# Single replacements in a minibinder against a DUF433 protein

The target was a DUF433 domain-containing protein from Halobacteria.

Target sequence: MSSIVRTEDILGGEPRIEGTRIGVRHVAGKVVDAGYAPAYVADQLDISLGAVYEALSYYYDNIEEIRAVERENAETRDRLRESSLQPKEPVS

Starting binder sequence: SREQREARITYEVLQKIKSEEKRVGRFLSFNEQEAIELEAKKLYGLSNKDSDIVLDFLIPYAFER

Folding the sequences together gives this model.
Amino acid sequence: MSSIVRTEDILGGEPRIEGTRIGVRHVAGKVVDAGYAPAYVADQLDISLGAVYEALSYYYDNIEEIRAVERENAETRDRLRESSLQPKEPVS
Amino acid sequence: SREQREARITYEVLQKIKSEEKRVGRFLSFNEQEAIELEAKKLYGLSNKDSDIVLDFLIPYAFER
Repeated sequence: MSSIVRTEDILGGEPRIEGTRIGVRHVAGKVVDAGYAPAYVADQLDISLGAVYEALSYYYDNIEEIRAVERENAETRDRLRESSLQPKEPVS
Repeated sequence: SREQREARITYEVLQKIKSEEKRVGRFLSFNEQEAIELEAKKLYGLSNKDSDIVLDFLIPYAFER
């Protein structure tokens, strides 16, 4: 059975799937926002389907928390893309 | 700056992943990609926060390849 845990030194204490560096926000971003099937997300991230559903359960009970942390992380990613001068998609 | 260094390191990690994929003739699993990032964390002395930022770029790559 997979658990959602918090550890201060991993993802800054964000809720994550125990034993991984995969946060609830990563799963919610792919399933809820991007529309990927849960089984496909599990396969691409090397996590169990059960872990995906545990993360989604946490997300739906904690939507405001998860959306706030995703907003902060998206801002950081955007600043890094802007400062690299080389695009990640062909590069950054 | 620190942001430019982190962006350069993120780029280098992605290039190492792509180079390994070319060498072995298949896409790397996420666990294999993460191992390459952790080697870079050790090599460049990345803080946990900076290592987690690099990981944030690997996740979209896993879905876009």

All structures and changes in binding described here were computed, not measured.

## Round 1: F63V

Valine replaced Phe63, which lay at the end of the binder's third helix against target Lys30, Tyr36, Tyr40, Val41, Gln44 and Leu45. The modelled interface improved, and F63V was carried forward.

Val63 no longer touched Val41 or Gln44, but its backbone hydrogen-bonded to target Tyr40, as did that of binder Arg65. Binder Glu64 gained a salt bridge to target Lys30 and contact with Tyr36, while binder Glu34 lost its bridge to target Arg21. The smaller side chain may have let the binder's tail settle against the target.

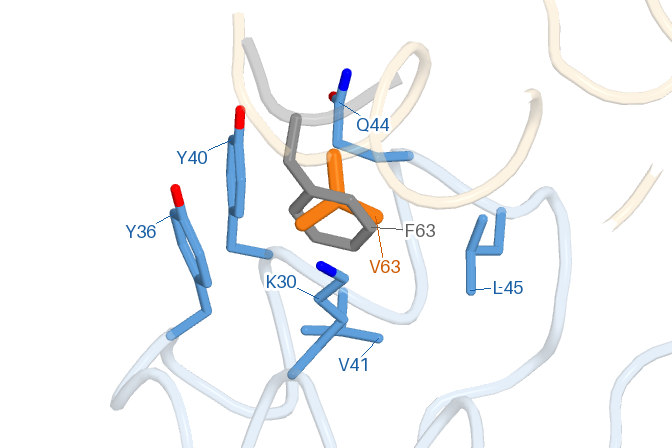
F63V, with the old side chain in gray, the new one in orange and target Lys30, Tyr36, Tyr40, Val41, Gln44 and Leu45 in blue. In every panel, a dashed line is a polar contact in that particular model; the description keeps to bonds found in a majority of the models.

## Round 2: D56N

Binder Asp56, in the third helix, formed salt bridges with target Arg25 and Arg77 and a hydrogen bond with His26. With asparagine in its place, the variant ranked worse than the best design so far.

Asn56 hydrogen-bonded to Arg25 and His26, but the salt bridges were gone. Since the two side chains are nearly the same size, the lost charge was the likely cause.

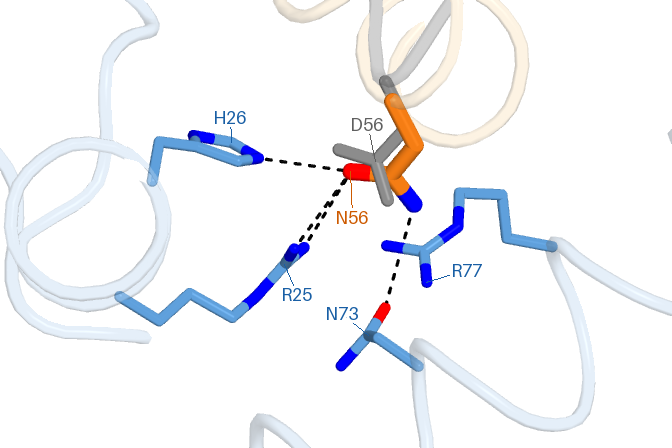
D56N with target Arg25, His26, Asn73 and Arg77.

## Round 3: N31R

In the binder's second helix, Asn31 rested against target Asp46 and made a backbone hydrogen bond to it. Replacement by arginine left predicted binding about the same and was not kept.

Arg31 retained only the backbone bond and formed no salt bridge with Asp46. The backbone probably mattered more here than the side chain.

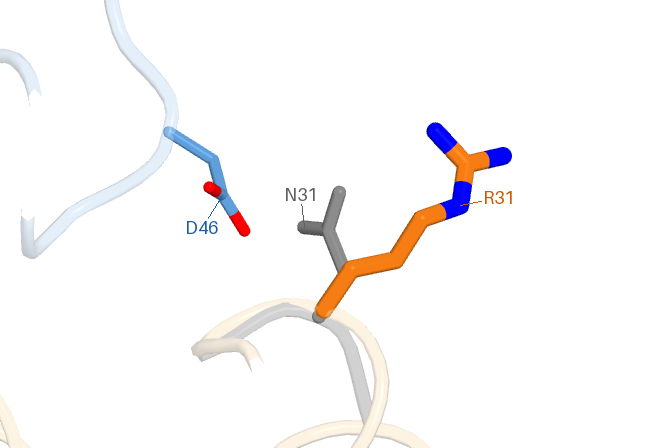
N31R beside target Asp46.

## Round 4: D56H

Histidine took the place of binder Asp56, the partner of target Arg25, His26 and Arg77. The modelled interface deteriorated sharply.

His56 hydrogen-bonded to target Arg25 and Asn73 but lost the salt bridges and the bond to His26. Histidine is mostly neutral and bulkier than asparagine, so a poor fit may have compounded the loss of charge.

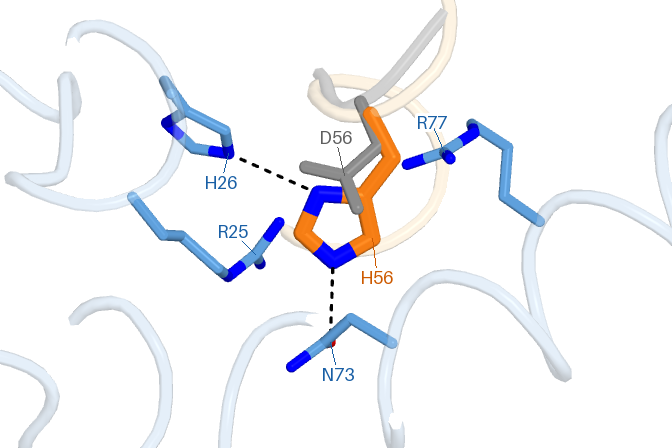
D56H with target Arg25, His26, Asn73 and Arg77.

## Round 5: E3W

Glu3, in the binder's first helix, formed a salt bridge with target Arg79. Changing it to tryptophan made little difference to the ranking, so glutamate stayed.

Trp3 lay against target Thr76 and Arg79. The ring's packing may have roughly compensated for the missing salt bridge.

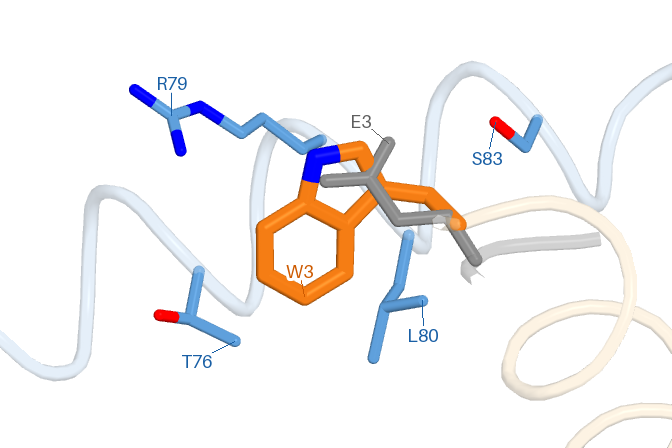
E3W with target Thr76, Arg79, Leu80 and Ser83.

## Round 6: E34S

Serine replaced Glu34 of the binder's second helix, which by now only grazed target Arg21. This was predicted to impair binding.

Ser34 had no lasting contact with the target, although binder Pro60 gained one with target Lys30. The contacts did not readily explain the result; perhaps glutamate had attracted Arg21 even without a close salt bridge.

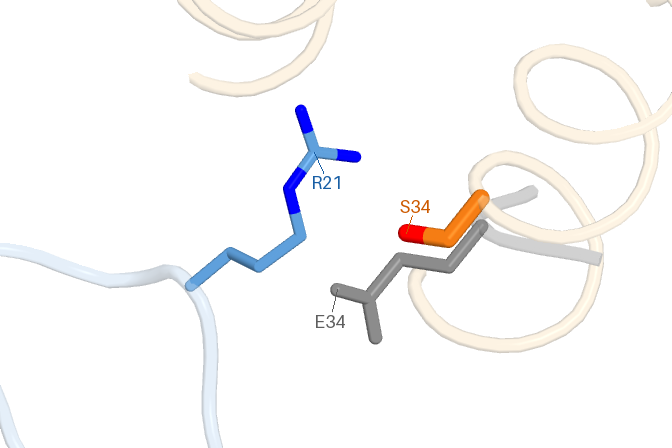
E34S near target Arg21.

## Round 7: E3L

Binder Glu3, still paired with target Arg79, was changed to leucine. The variant ranked level with the best design so far and was set aside.

Leu3 touched target Arg79, Leu80 and Ser83. Binder Ala7 exchanged contact with Ser83 for Leu80, and binder Asp56 packed against target Arg77. As with tryptophan, nonpolar contact seemed to offset the lost charge pair.

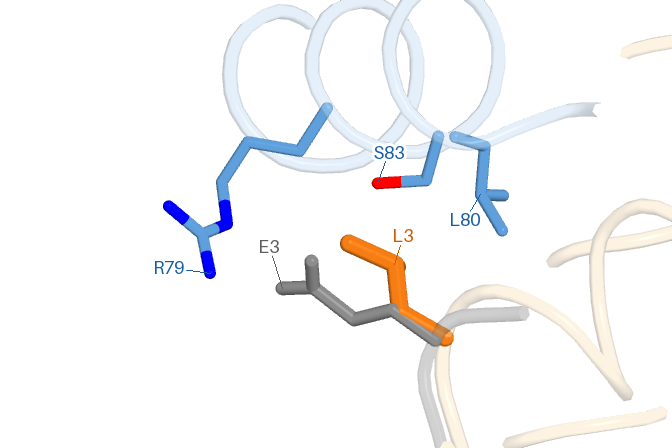
E3L with target Arg79, Leu80 and Ser83.

## Round 8: L55W

Leu55, in the binder's third helix, leaned on target Arg21. Tryptophan at this position was predicted to impair binding severely.

Trp55 still touched Arg21 and added a hydrogen bond to its backbone, while binder Pro60 met target Lys30. However, binder Ala7 and Asn31 lost their packing against target Ser83 and Asp46, respectively. The large ring may have disturbed the seating of the other helices.

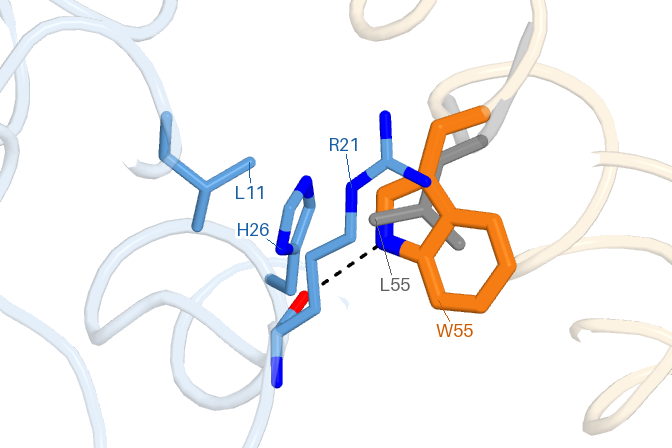
L55W with target Leu11, Arg21 and His26.

## Round 9: F57L

Leucine replaced Phe57, whose ring extended from the binder's third helix onto target Arg77, Leu80 and Arg81. The design ranked worse.

Leu57 reached the same residues, but binder Glu6 lost contact with target Leu80. Leucine probably covered this stretch of helix less fully than the broad aromatic ring had.

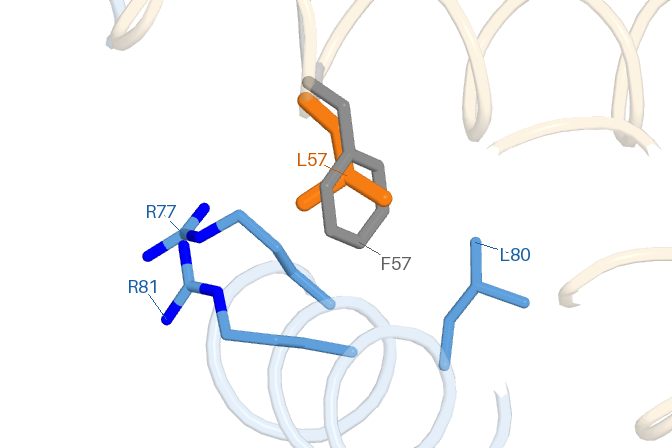
F57L with target Arg77, Leu80 and Arg81.

## Round 10: E3D

Binder Glu3, the salt-bridge partner of target Arg79, was shortened to aspartate. The replacement was predicted to improve binding, making F63V+E3D the best design so far.

Asp3 kept the bridge and also packed against target Arg79 and Leu80. Binder Asp56 gained packing against target Arg77, and binder Ala7 lost contact with target Ser83, but both shifts had also accompanied E3L. The advantage more likely came from combining charge with close packing, where tryptophan and leucine had offered packing alone.

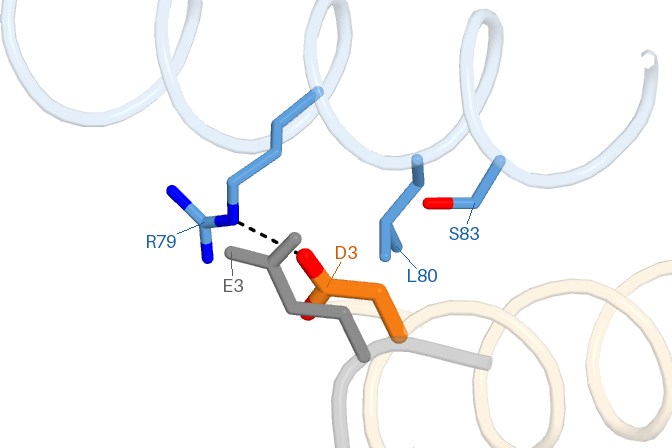
E3D with target Arg79, Leu80 and Ser83.

## Round 11: D56E

Binder Asp56, set among target Arg25, His26 and Arg77, was lengthened to glutamate. The modelled interface deteriorated.

Glu56 kept its bonds to Arg25 and His26 but lost Arg77, and binder Asn48 lost its hydrogen bond to the backbone of target Asp9. Charge alone appeared insufficient: engaging both arginines seemed to require aspartate's shorter reach.

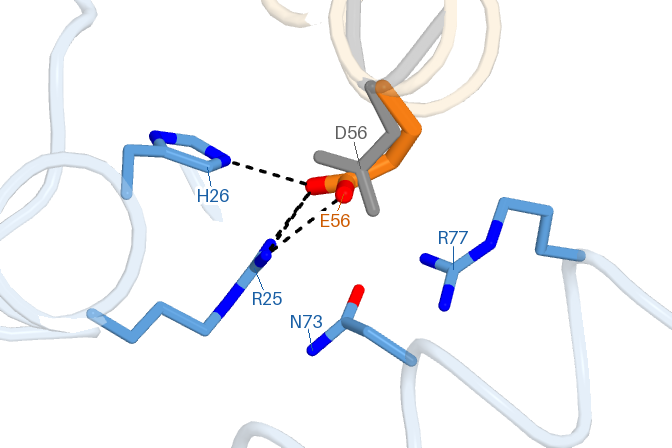
D56E with target Arg25, His26, Asn73 and Arg77.

## Round 12: L55N

Asparagine replaced binder Leu55 where it rested on target Arg21. This variant ranked far worse.

Like tryptophan, Asn55 touched Arg21 and hydrogen-bonded to its backbone; elsewhere, binder Tyr11 met target Pro87. The added contacts did not account for the decline. Taken together, the two replacements suggested that a medium-sized aliphatic group best suited the nonpolar part of Arg21.

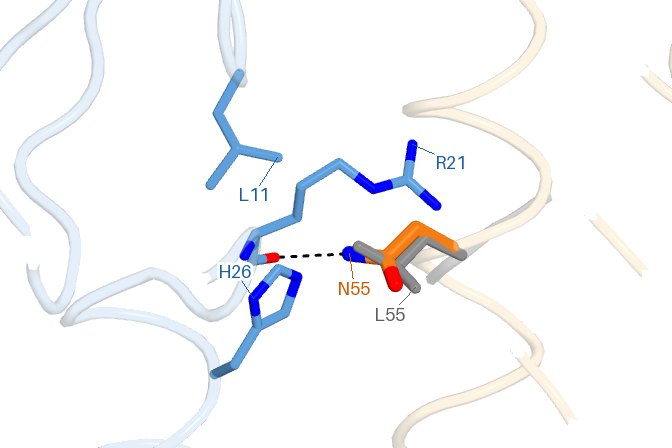
L55N with target Leu11, Arg21 and His26.

## Round 13: F57V

Binder Phe57, which covered target Arg77, Leu80 and Arg81, became valine. The change was predicted to impair binding.

Val57 made no persistent contact with the target, and binder Asp3 lost its packing against target Arg79. Valine was presumably too short to span the gap, further evidence that this site favored a large side chain.

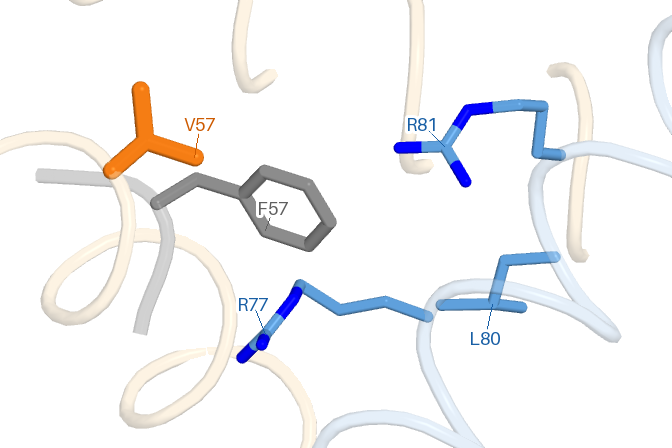
F57V with target Arg77, Leu80 and Arg81.

## Round 14: S51D

Ser51, in the binder's third helix, hydrogen-bonded to target Arg21 through both backbone and side chain. When aspartate replaced it, the modelled interface deteriorated.

Despite its complementary charge, Asp51 had no stable target contact. Arg21 lost its salt bridge to binder Asp52 and instead paired with binder Glu34, touched Asn48 and lay near the positive Lys41. Binder Asn48 and Asp3 also parted from target Asp9 and Leu80, respectively. The small hydroxyl had probably helped to position Arg21 within this network.

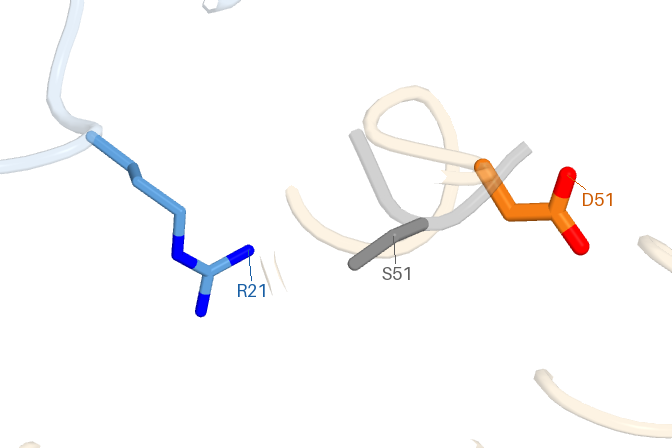
S51D near target Arg21.

## Round 15: F30L

Leucine replaced Phe30 of the binder's second helix, which sat on target Ile22 and Leu45 and made a backbone hydrogen bond to Asp46. The result ranked far worse than the best design so far.

Leu30 still touched Ile22 and Leu45, but the backbone bond disappeared, as did the side-chain bond from binder Ser51 to target Arg21. Binder Leu55 and Pro60 gained contacts with target His26 and Lys30, respectively. The ring may have set a spacing that allowed the hydrogen bonds to form.

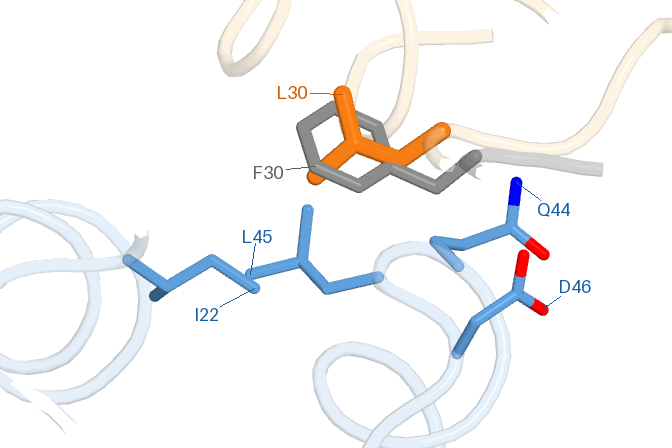
F30L with target Ile22, Gln44, Leu45 and Asp46.

## Round 16: I9V

Ile9, in the binder's first helix, had no regular partner on the target. Trimming it to valine left the modelled interface about as favorable as before, and isoleucine was retained.

Val9 merely brushed target Val91, so the missing methyl group probably mattered little to the interface.

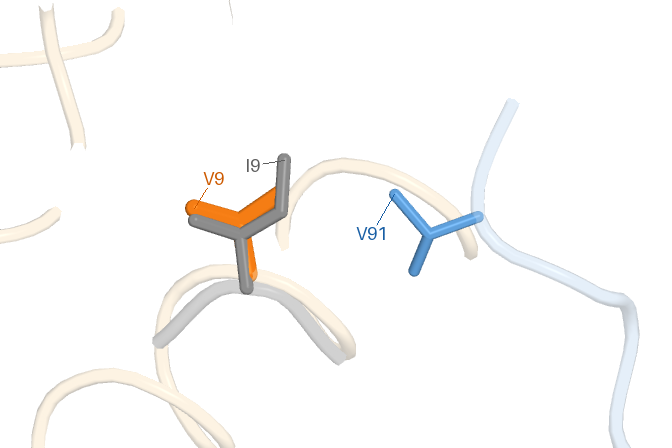
I9V near target Val91.

## Round 17: N48R

Arginine replaced Asn48, which reached from the binder's third helix to hydrogen-bond with the backbone of target Asp9. The modelled interface deteriorated greatly.

Arg48 lost that bond and lay against the like-charged target Arg21. Binder Ser51 lost its hydrogen bonds to Arg21, which now bridged to binder Glu34 and approached Lys41; binder Ile53 also met target Leu80. Charge repulsion probably disrupted the arrangement around Arg21.

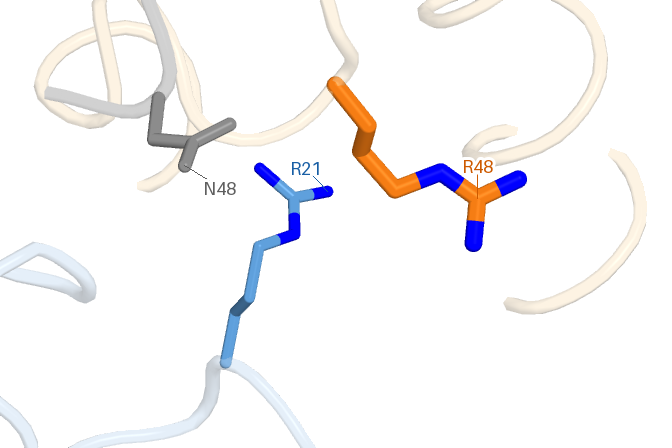
N48R near target Arg21, with the old binder superimposed on the new pose.

## The final design: F63V+E3D

The best design overall carried F63V+E3D. It ranked far better than the starting binder, and its interface was predicted with confidence.

Final binder sequence: SRDQREARITYEVLQKIKSEEKRVGRFLSFNEQEAIELEAKKLYGLSNKDSDIVLDFLIPYAVER

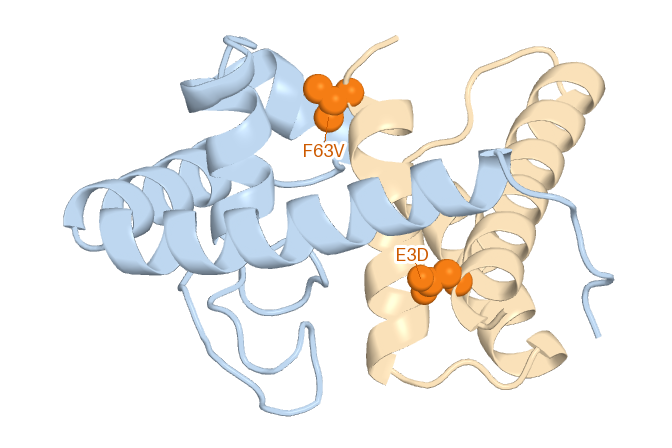
The whole final complex, with the target in pale blue, the binder in pale orange and the side chains of binder Asp3 and Val63 as orange spheres.

## What the predictions favored

The predictions favored short acidic side chains opposite the target's helical arginines: binder Asp56 for Arg25 and Arg77, and binder Asp3 for Arg79. Position 56 accepted none of the neutral or longer alternatives tried, whereas position 3 was more tolerant.

Around target Arg21, the preferred binder residues were a small hydroxyl at Ser51, a medium aliphatic group at Leu55, an acid at Glu34 and a neutral amide at Asn48. Binder Glu37 and Asp52 supplied salt bridges there but were never varied.

Aromatic rings were favored at binder Phe30, over target Ile22 and Leu45, and at binder Phe57, over target Arg77, Leu80 and Arg81. At binder position 63, the smaller valine ranked better, with the tail engaging target Lys30, Tyr36 and Tyr40.

By these predictions, the replacements to avoid were those that shrank Phe30 or Phe57, altered Asp56, or disturbed the binder residues around target Arg21, even when the new side chain offered an opposite charge or an extra hydrogen bond.